Designing a minibinder against the TnsD C-terminal domain

Target sequence: MHGIKLNLKPKQLNENLKQRIIRLARLGVHRLRISQVCRIGIGSIEQVIASVSGLVEWRKQCHWESKRRCYRVQVQRYRQRCPDALRRDIKADCNAAFFWLYMNDSDWLELALPPPTAARVRR

Starting binder sequence: DEAELRIIEIAEKLLLLAENPEKFSEEERREIIREGKEIASSPNFFEAAQSIGNDGVIFPILIEALQ

Modelled complex:
Amino acid sequence: MHGIKLNLKPKQLNENLKQRIIRLARLGVHRLRISQVCRIGIGSIEQVIASVSGLVEWRKQCHWESKRRCYRVQVQRYRQRCPDALRRDIKADCNAAFFWLYMNDSDWLELALPPPTAARVRR
Amino acid sequence: DEAELRIIEIAEKLLLLAENPEKFSEEERREIIREGKEIASSPNFFEAAQSIGNDGVIFPILIEALQ
């Protein structure tokens, strides 16, 4: 019984493949996934991305916006499930989302959280 | 996995359409937009988009821009 062994060597980079890498990169697709889809080594993916003016900065903005949306949704879904939850419950049960939003999107987080405990508000 | 590949394929088509509209017929454009709306509305879109690395956040923005 003969096994068939796939050739796992990356494809050579041509202009069509380079343009596909750029398209996927502009869509925010993770470098590892681009490497798998295009069968190009991750070092070449990084070089192509770096060669396009503004693309690194664009990807950083896309990734930041993606995290913001993901974490905002987690907090919103938690409050829908648990409408009586206190800030400490959200902090404990949505820990990663809470701390990321606290550090990076605090104005939104403050509006999205239930008010502080009554002792802080009753002045 | 199959949902992830479809998301990548449709997102790529939407980007090509946005940047090269003259290369697509009216029928092709309508079909690409229809497919994009279908995927963006699926119940697991957010989770599937996240699994391709960075959630494909630009995808809904592209659909909106092509309206």

The target is a Tn7 transposition protein TnsD C-terminal domain-containing protein from Gammaproteobacteria, possibly just one domain of it. The site is rich in arginine. Helix 1 of the 67-residue binder lies against target Arg20, Arg23, Leu24, Arg26, Leu27 and Arg33. Binder helices 3 and 4 reach the target loop at His30 and a helical stretch including Trp58, Ser66 and Arg69.

All structures and changes in binding here are computed predictions, with no measurement to confirm them. Each candidate carries one or more swaps in the binder and is compared with the incumbent, the best design so far.

Problem: What happens when Ile52, in helix 3, is changed to Val?

Solution: The predicted effect is positive, and Val52 enters the incumbent. Both residues make the same backbone-to-backbone hydrogen bond with target His30, so the contacts do not explain the gain. The shorter branched side chain may simply fit more easily beside the loop.

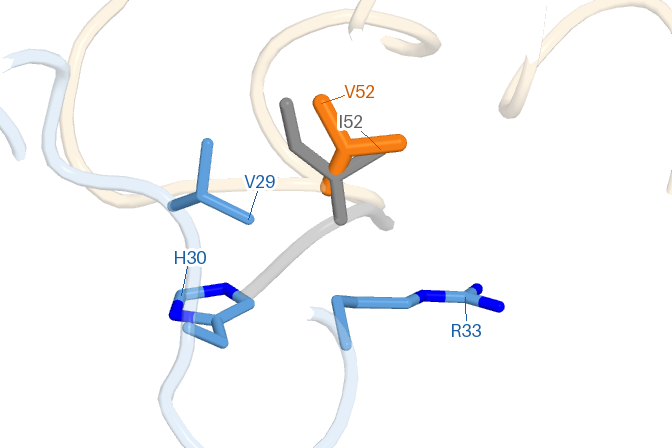
Ile52 to Val near target Val29, His30 and Arg33, with the old side chain gray, the new one orange and target residues blue. The close-ups each come from a single predicted structure, whose polar contacts are dashed; the text counts only contacts that most of the models share.

Problem: How does Gln50 to Tyr, also in helix 3, fare?

Solution: It ranks level with the incumbent and is not kept. Gln50 hydrogen-bonds to target His30 and Ser66, whereas the tyrosine rests against Ser66, Lys67 and Cys70. Binder Phe46 also loses touch with Cys70. The new packing seems only to replace what is given up.

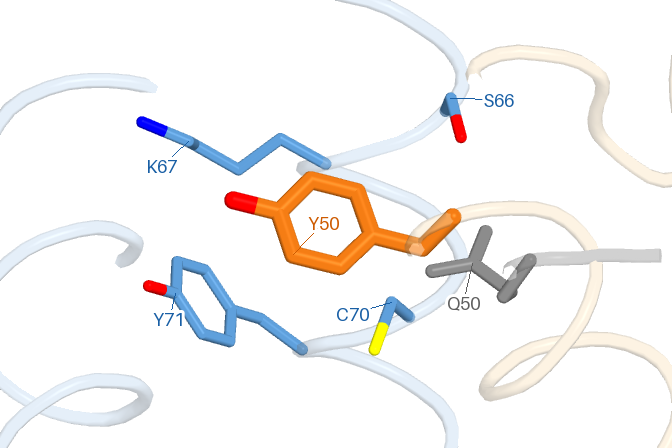
Gln50 to Tyr, with target Ser66, Lys67, Cys70 and Tyr71.

Problem: What follows from Gly53 to Thr, in the loop after helix 3?

Solution: The candidate ranks worse. Glycine only grazes target Gly28, Val29 and His30, while threonine leans on Val29 and gains a backbone hydrogen bond with His30. Added contact does not account for a loss. Perhaps the loop needs a backbone shape that comes easily to glycine and strains a branched residue.

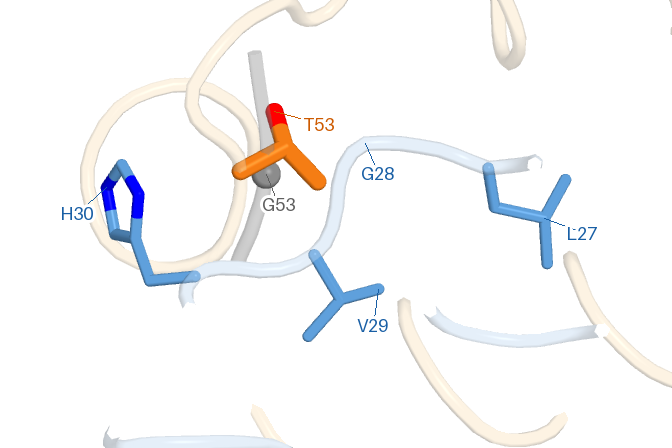
Gly53 to Thr beside target Leu27 through His30.

Problem: What does Asp55 to Thr do in helix 4?

Solution: The predicted effect is neutral, so Asp55 stays. In the incumbent it only brushes target Ser66 and Arg69, leaving little to lose. Threonine hydrogen-bonds to the backbone of target Leu27, and binder Ile8, Val52 and Val57 pick up contacts, without a net benefit.

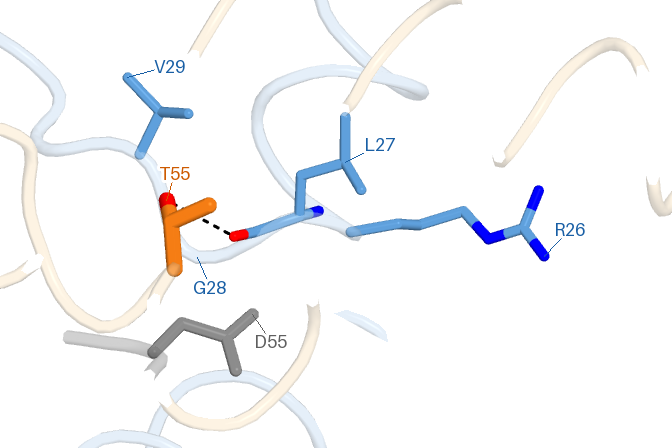
Asp55 to Thr beside target Arg26 through Val29.

Problem: How does the binder respond to Val52 to Trp?

Solution: The predicted effect is negative. Tryptophan lies against target Val29, but the backbone hydrogen bond with His30 disappears. Binder Phe46 leaves target Cys70 and Val73, although Glu4 and Ile8 gain contact with Arg33. The large ring probably displaces helix 3, consistent with the earlier preference for valine over isoleucine.

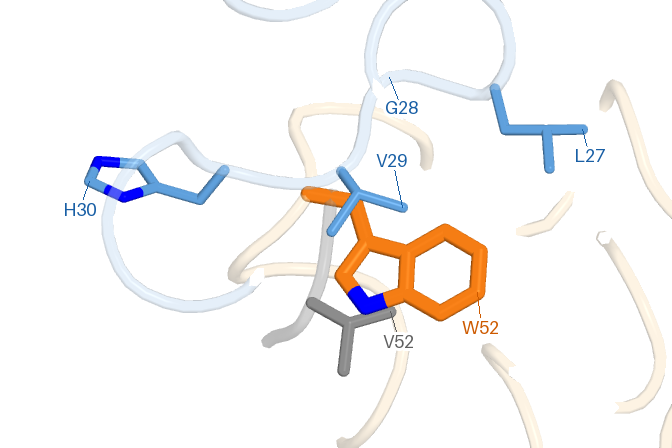
Val52 to Trp near target Leu27 through His30, with the old binder superposed on the new pose.

Problem: What comes of Ala11 to Met, in helix 1?

Solution: This ranks worse than the incumbent. Both side chains touch target Leu27, and the only contact gained is between binder Ile8 and target Arg33. Alanine may already fill the available space, leaving methionine's long chain to crowd it.

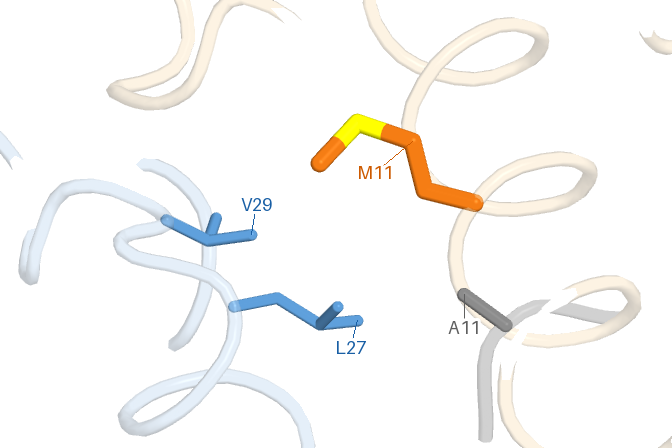
Ala11 to Met, with target Leu27 and Val29.

Problem: And one residue along, Glu12 to Met?

Solution: The candidate ranks far worse. Glu12 forms salt bridges with target Arg20 and Arg23 and also lies against Leu24. With methionine, the complex cannot be modelled reliably. Methionine offers similar reach without the charge, which suggests that pairing with the arginines helps hold the binder in place.

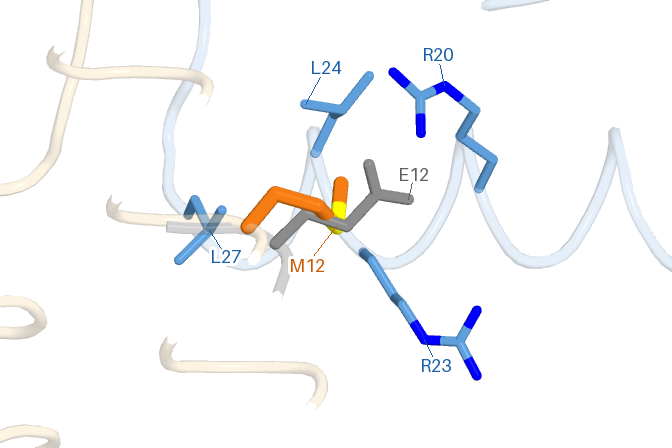
Glu12 to Met, with target Arg20, Arg23, Leu24 and Leu27.

Problem: What is the joint effect of Leu16 to Ile, Ile32 to Thr and Phe59 to Glu, in helices 1, 2 and 4?

Solution: The predicted effect is negative. Ile16 touches target Arg23 as leucine does, and positions 32 and 59 have no lasting target contact before or after. Binder Val57 gains contact with target Leu27 and Cys62, while Glu12 no longer nestles against Arg20, nor Phe46 against Cys70. Removing hydrophobic side chains could loosen the binder's fold, but no single swap can be blamed.

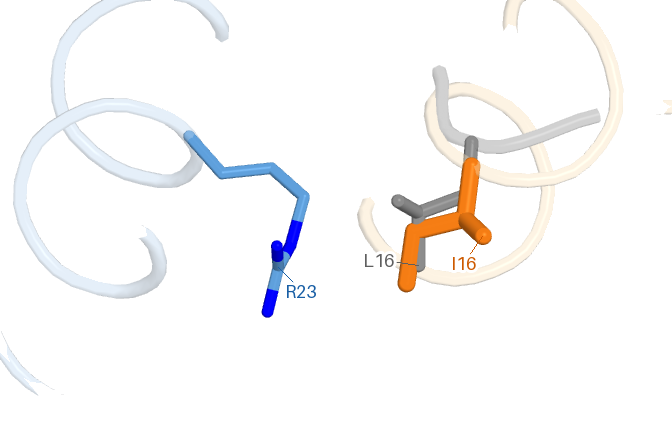
Leu16 to Ile beside target Arg23.

Problem: How does Glu12 to Leu compare with the incumbent?

Solution: The predicted effect is strongly negative, and again no trustworthy bound arrangement emerges. Leucine suits a helix and could in principle meet target Leu24, but it cannot form salt bridges with Arg20 and Arg23. Two different hydrophobic replacements now point to the importance of the acid.

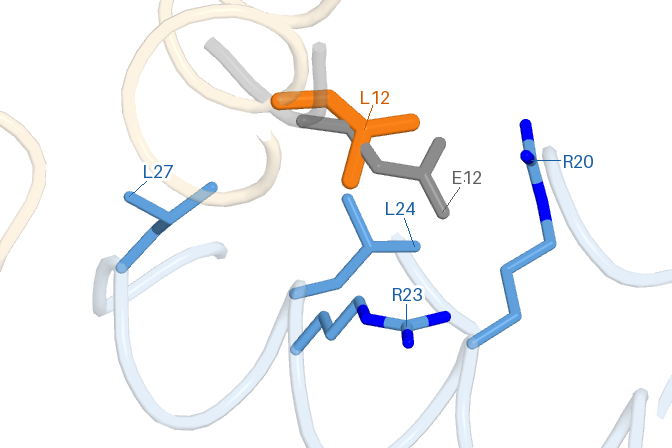
Glu12 to Leu, with target Arg20, Arg23, Leu24 and Leu27.

Problem: What about Pro60 to Arg together with Leu62 to Phe, both in helix 4?

Solution: The pair ranks better, and both swaps are carried forward. Neither new residue holds a consistent target contact, and Leu62 had only skimmed target Leu27. Nearby, binder Asn54 gains a hydrogen bond to the backbone of target Cys62, Asp55 gains one to Ser66, and Val57 meets Leu27. Binder Phe46 withdraws from Arg69, Cys70 and Val73. Proline disrupts helical hydrogen bonding, so its removal may reseat helix 4, though the phenylalanine could also be responsible.

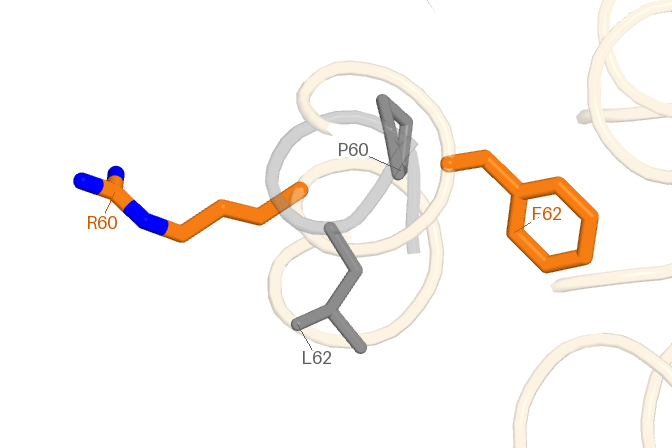
Pro60 to Arg and Leu62 to Phe, with the old binder superposed on the new pose and no target residue near enough to draw.

Problem: Where do Ile8 to Leu, Glu12 to Leu and Val52 to Ser lead when combined?

Solution: They rank far worse, and the binder's placement becomes uncertain. In the incumbent, Ile8 touches target Val37, Val52 bonds to the His30 backbone, and Glu12 pairs with Arg20 and Arg23. Leu12 alone caused a similar drop earlier, so this says little about the other swaps.

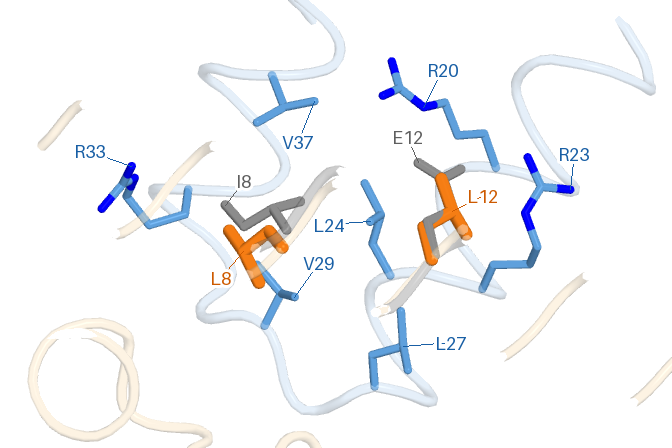
Ile8 to Leu and Glu12 to Leu, superposed on the earlier pose, near target Arg20, Arg23, Leu24 and Val37.

Problem: What results from Asn54 to Ser, in the loop before helix 4, with Phe59 to Glu?

Solution: The combination ranks worse. Serine keeps asparagine's backbone hydrogen bond with target Gly28 but loses its bond to the Cys62 backbone and its packing against both residues. Glu59, like Phe59, stays clear of the target. Binder Ile58 gains contact with target Leu27, but the hydrogen bonds from Gln50 to His30 and Asp55 to Ser66 vanish. A thinner polar network may explain the loss.

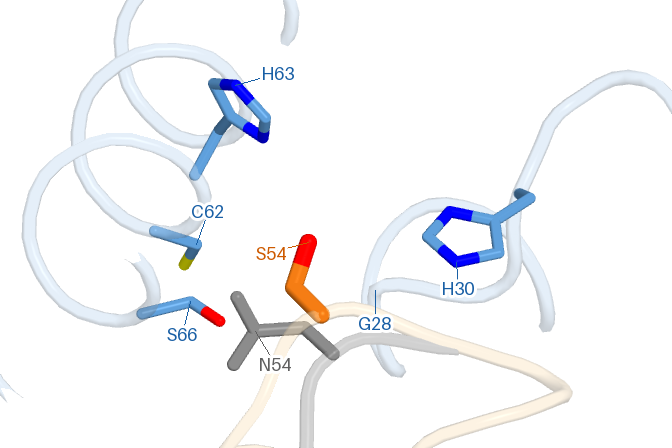
Asn54 to Ser, with target Gly28, His30, Cys62, His63 and Ser66.

Problem: What do Glu4 to Arg, Glu12 to Pro and Asp55 to Glu do together?

Solution: The predicted effect is heavily negative, with no dependable model of the complex. The original acids all form salt bridges: Glu4 with target Arg33, Glu12 with Arg20 and Arg23, and Asp55 with Arg69. Arg4 would bring like charges together, and Pro12 removes an acid while probably distorting helix 1. Their shares, and that of the milder Glu55, cannot be separated.

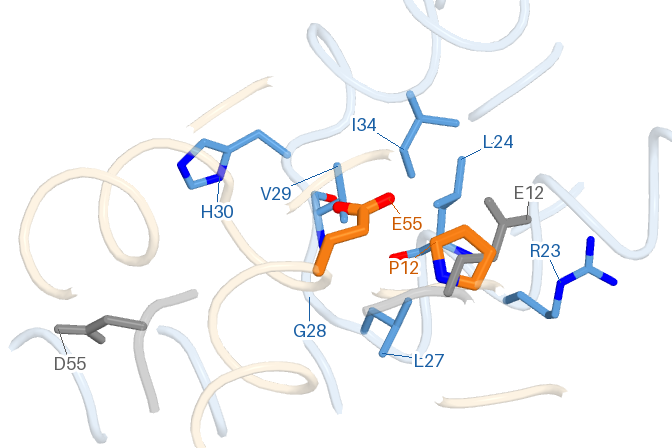
Glu12 to Pro and Asp55 to Glu, superposed on the earlier pose, near target Arg23, Leu24 and Leu27 through His30.

Problem: How do Glu19 to Trp, Val52 to Phe and Ile61 to Asp fare as a set?

Solution: This candidate ranks far worse and cannot be placed on the target with confidence. Trp19 cannot make Glu19's salt bridge with target Arg26. Phe52 adds bulk beside His30, and Asp61 puts a charge where isoleucine meets target Leu27. Each is a plausible liability, but none is isolated.

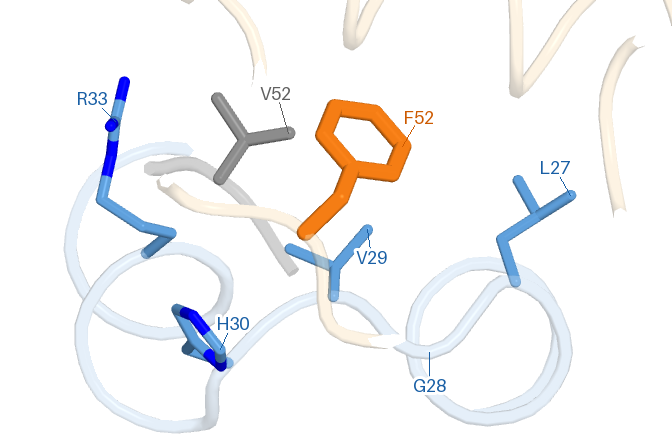
Val52 to Phe, superposed on the earlier pose, near target Leu27 through His30 and Arg33.

Problem: What does Asn54 to Ser do by itself?

Solution: The ranking is essentially unchanged, and the incumbent stands. This time serine preserves the hydrogen bonds to the backbones of target Gly28 and Cys62, and still touches Cys62. Binder Gln50 gains contact with target Cys70 as Val57 loses Gly28. Either small polar residue appears to serve, so serine alone does not explain the earlier loss with Glu59.

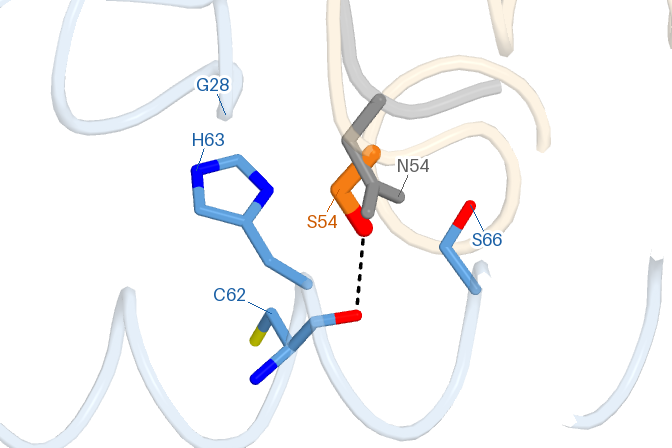
Asn54 to Ser, with target Gly28, Cys62, His63 and Ser66.

Problem: What if Asn54 to Ser comes with Ala18 to Lys in helix 1 and Ala48 to Leu in helix 3?

Solution: The predicted effect is positive, and all three join the incumbent. Ser54 again bonds to target Gly28 and Cys62, while positions 18 and 48 make no persistent target contact. Binder Glu12 loses its packing against Arg23 but keeps the salt bridge. Since serine alone was neutral, the gain probably involves Lys18, Leu48 or both, perhaps by steadying the fold. The contacts offer no explanation.

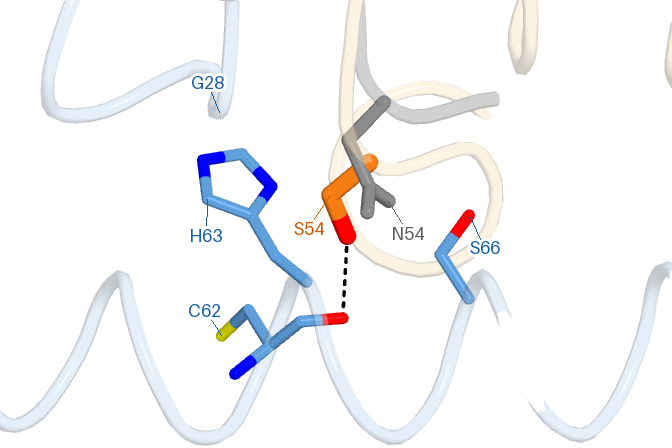
Asn54 to Ser in the three-swap candidate, with target Gly28, Cys62, His63 and Ser66.

Problem: What does Phe59 to Glu do alone?

Solution: It ranks neither better nor worse and is left out. Phenylalanine has no regular target partner, whereas glutamate forms a salt bridge with target Arg69, which binder Phe46 now touches too. An exposed ion pair may gain little in water, or losing the aromatic ring may offset it.

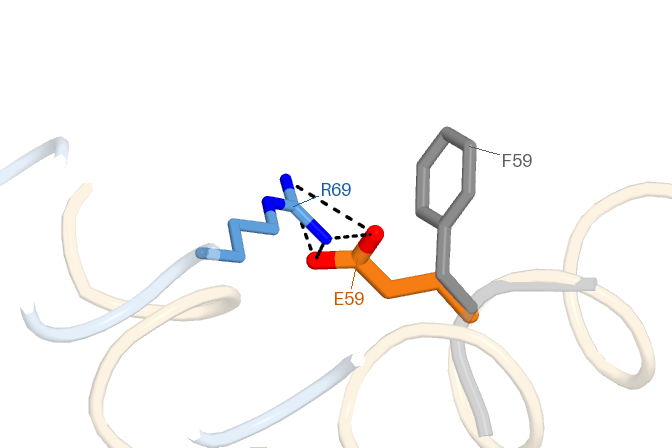
Phe59 to Glu beside target Arg69.

Problem: What is the outcome of Glu12 to Val, Leu16 to Met and Ser54 to Thr?

Solution: The candidate ranks far worse. Val12 touches target Leu24 and Leu27, but the salt bridges with Arg20 and Arg23 are gone. Met16 still meets Arg23. Thr54 keeps the bond with Gly28 but loses the one to Cys62, while binder Gly53 gains one with His30. Given the single swaps at position 12, the missing acid is the likeliest cause.

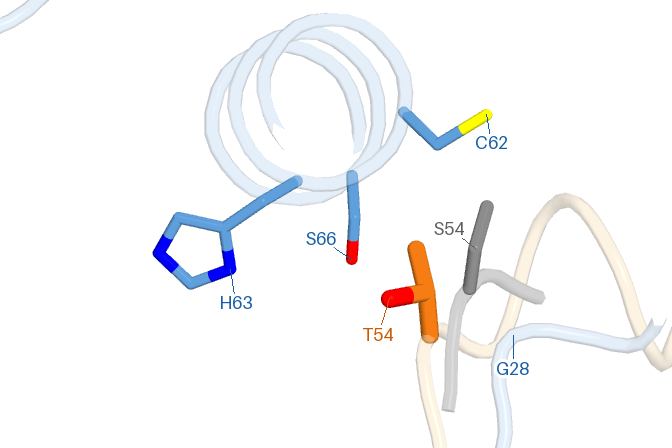
Ser54 to Thr, with target Gly28, Cys62, His63 and Ser66.

The best design overall carries Ala18 to Lys, Ala48 to Leu, Ile52 to Val, Asn54 to Ser, Pro60 to Arg and Leu62 to Phe. It ranks far better than the start, and its interface is predicted with confidence.

Final binder sequence: DEAELRIIEIAEKLLLLKENPEKFSEEERREIIREGKEIASSPNFFELAQSVGSDGVIFRIFIEALQ

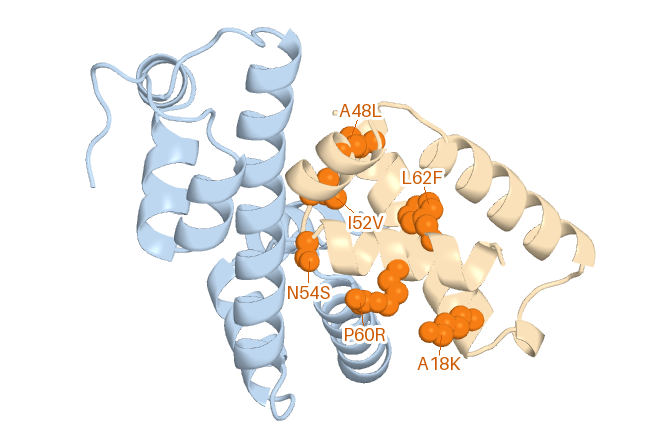
The whole final complex, with the target pale blue, the binder pale orange and side chains that differ from the start as orange spheres.

What does this target want from a binder? Above all, the predictions favor glutamate at binder position 12, paired with target Arg20 and Arg23. Glu4, Glu19 and Asp55 add salt bridges to Arg33, Arg26 and Arg69, though the evidence for needing each is weaker. Hydrophobic side chains at binder positions 11, 15, 57 and 61 surround target Leu27, with alanine preferred to methionine at 11.

Against the target loop from Gly28 to His30, the predictions favor compact residues and backbone hydrogen bonds: valine at 52, glycine at 53, and serine or asparagine at 54. Away from direct contact, they favor Arg60 with Phe62, and Lys18 with Leu48, each tested only in combination. They argue against giving up the acid at 12, adding bulk at 11, 52 or 53, and assuming that an extra contact improves a design.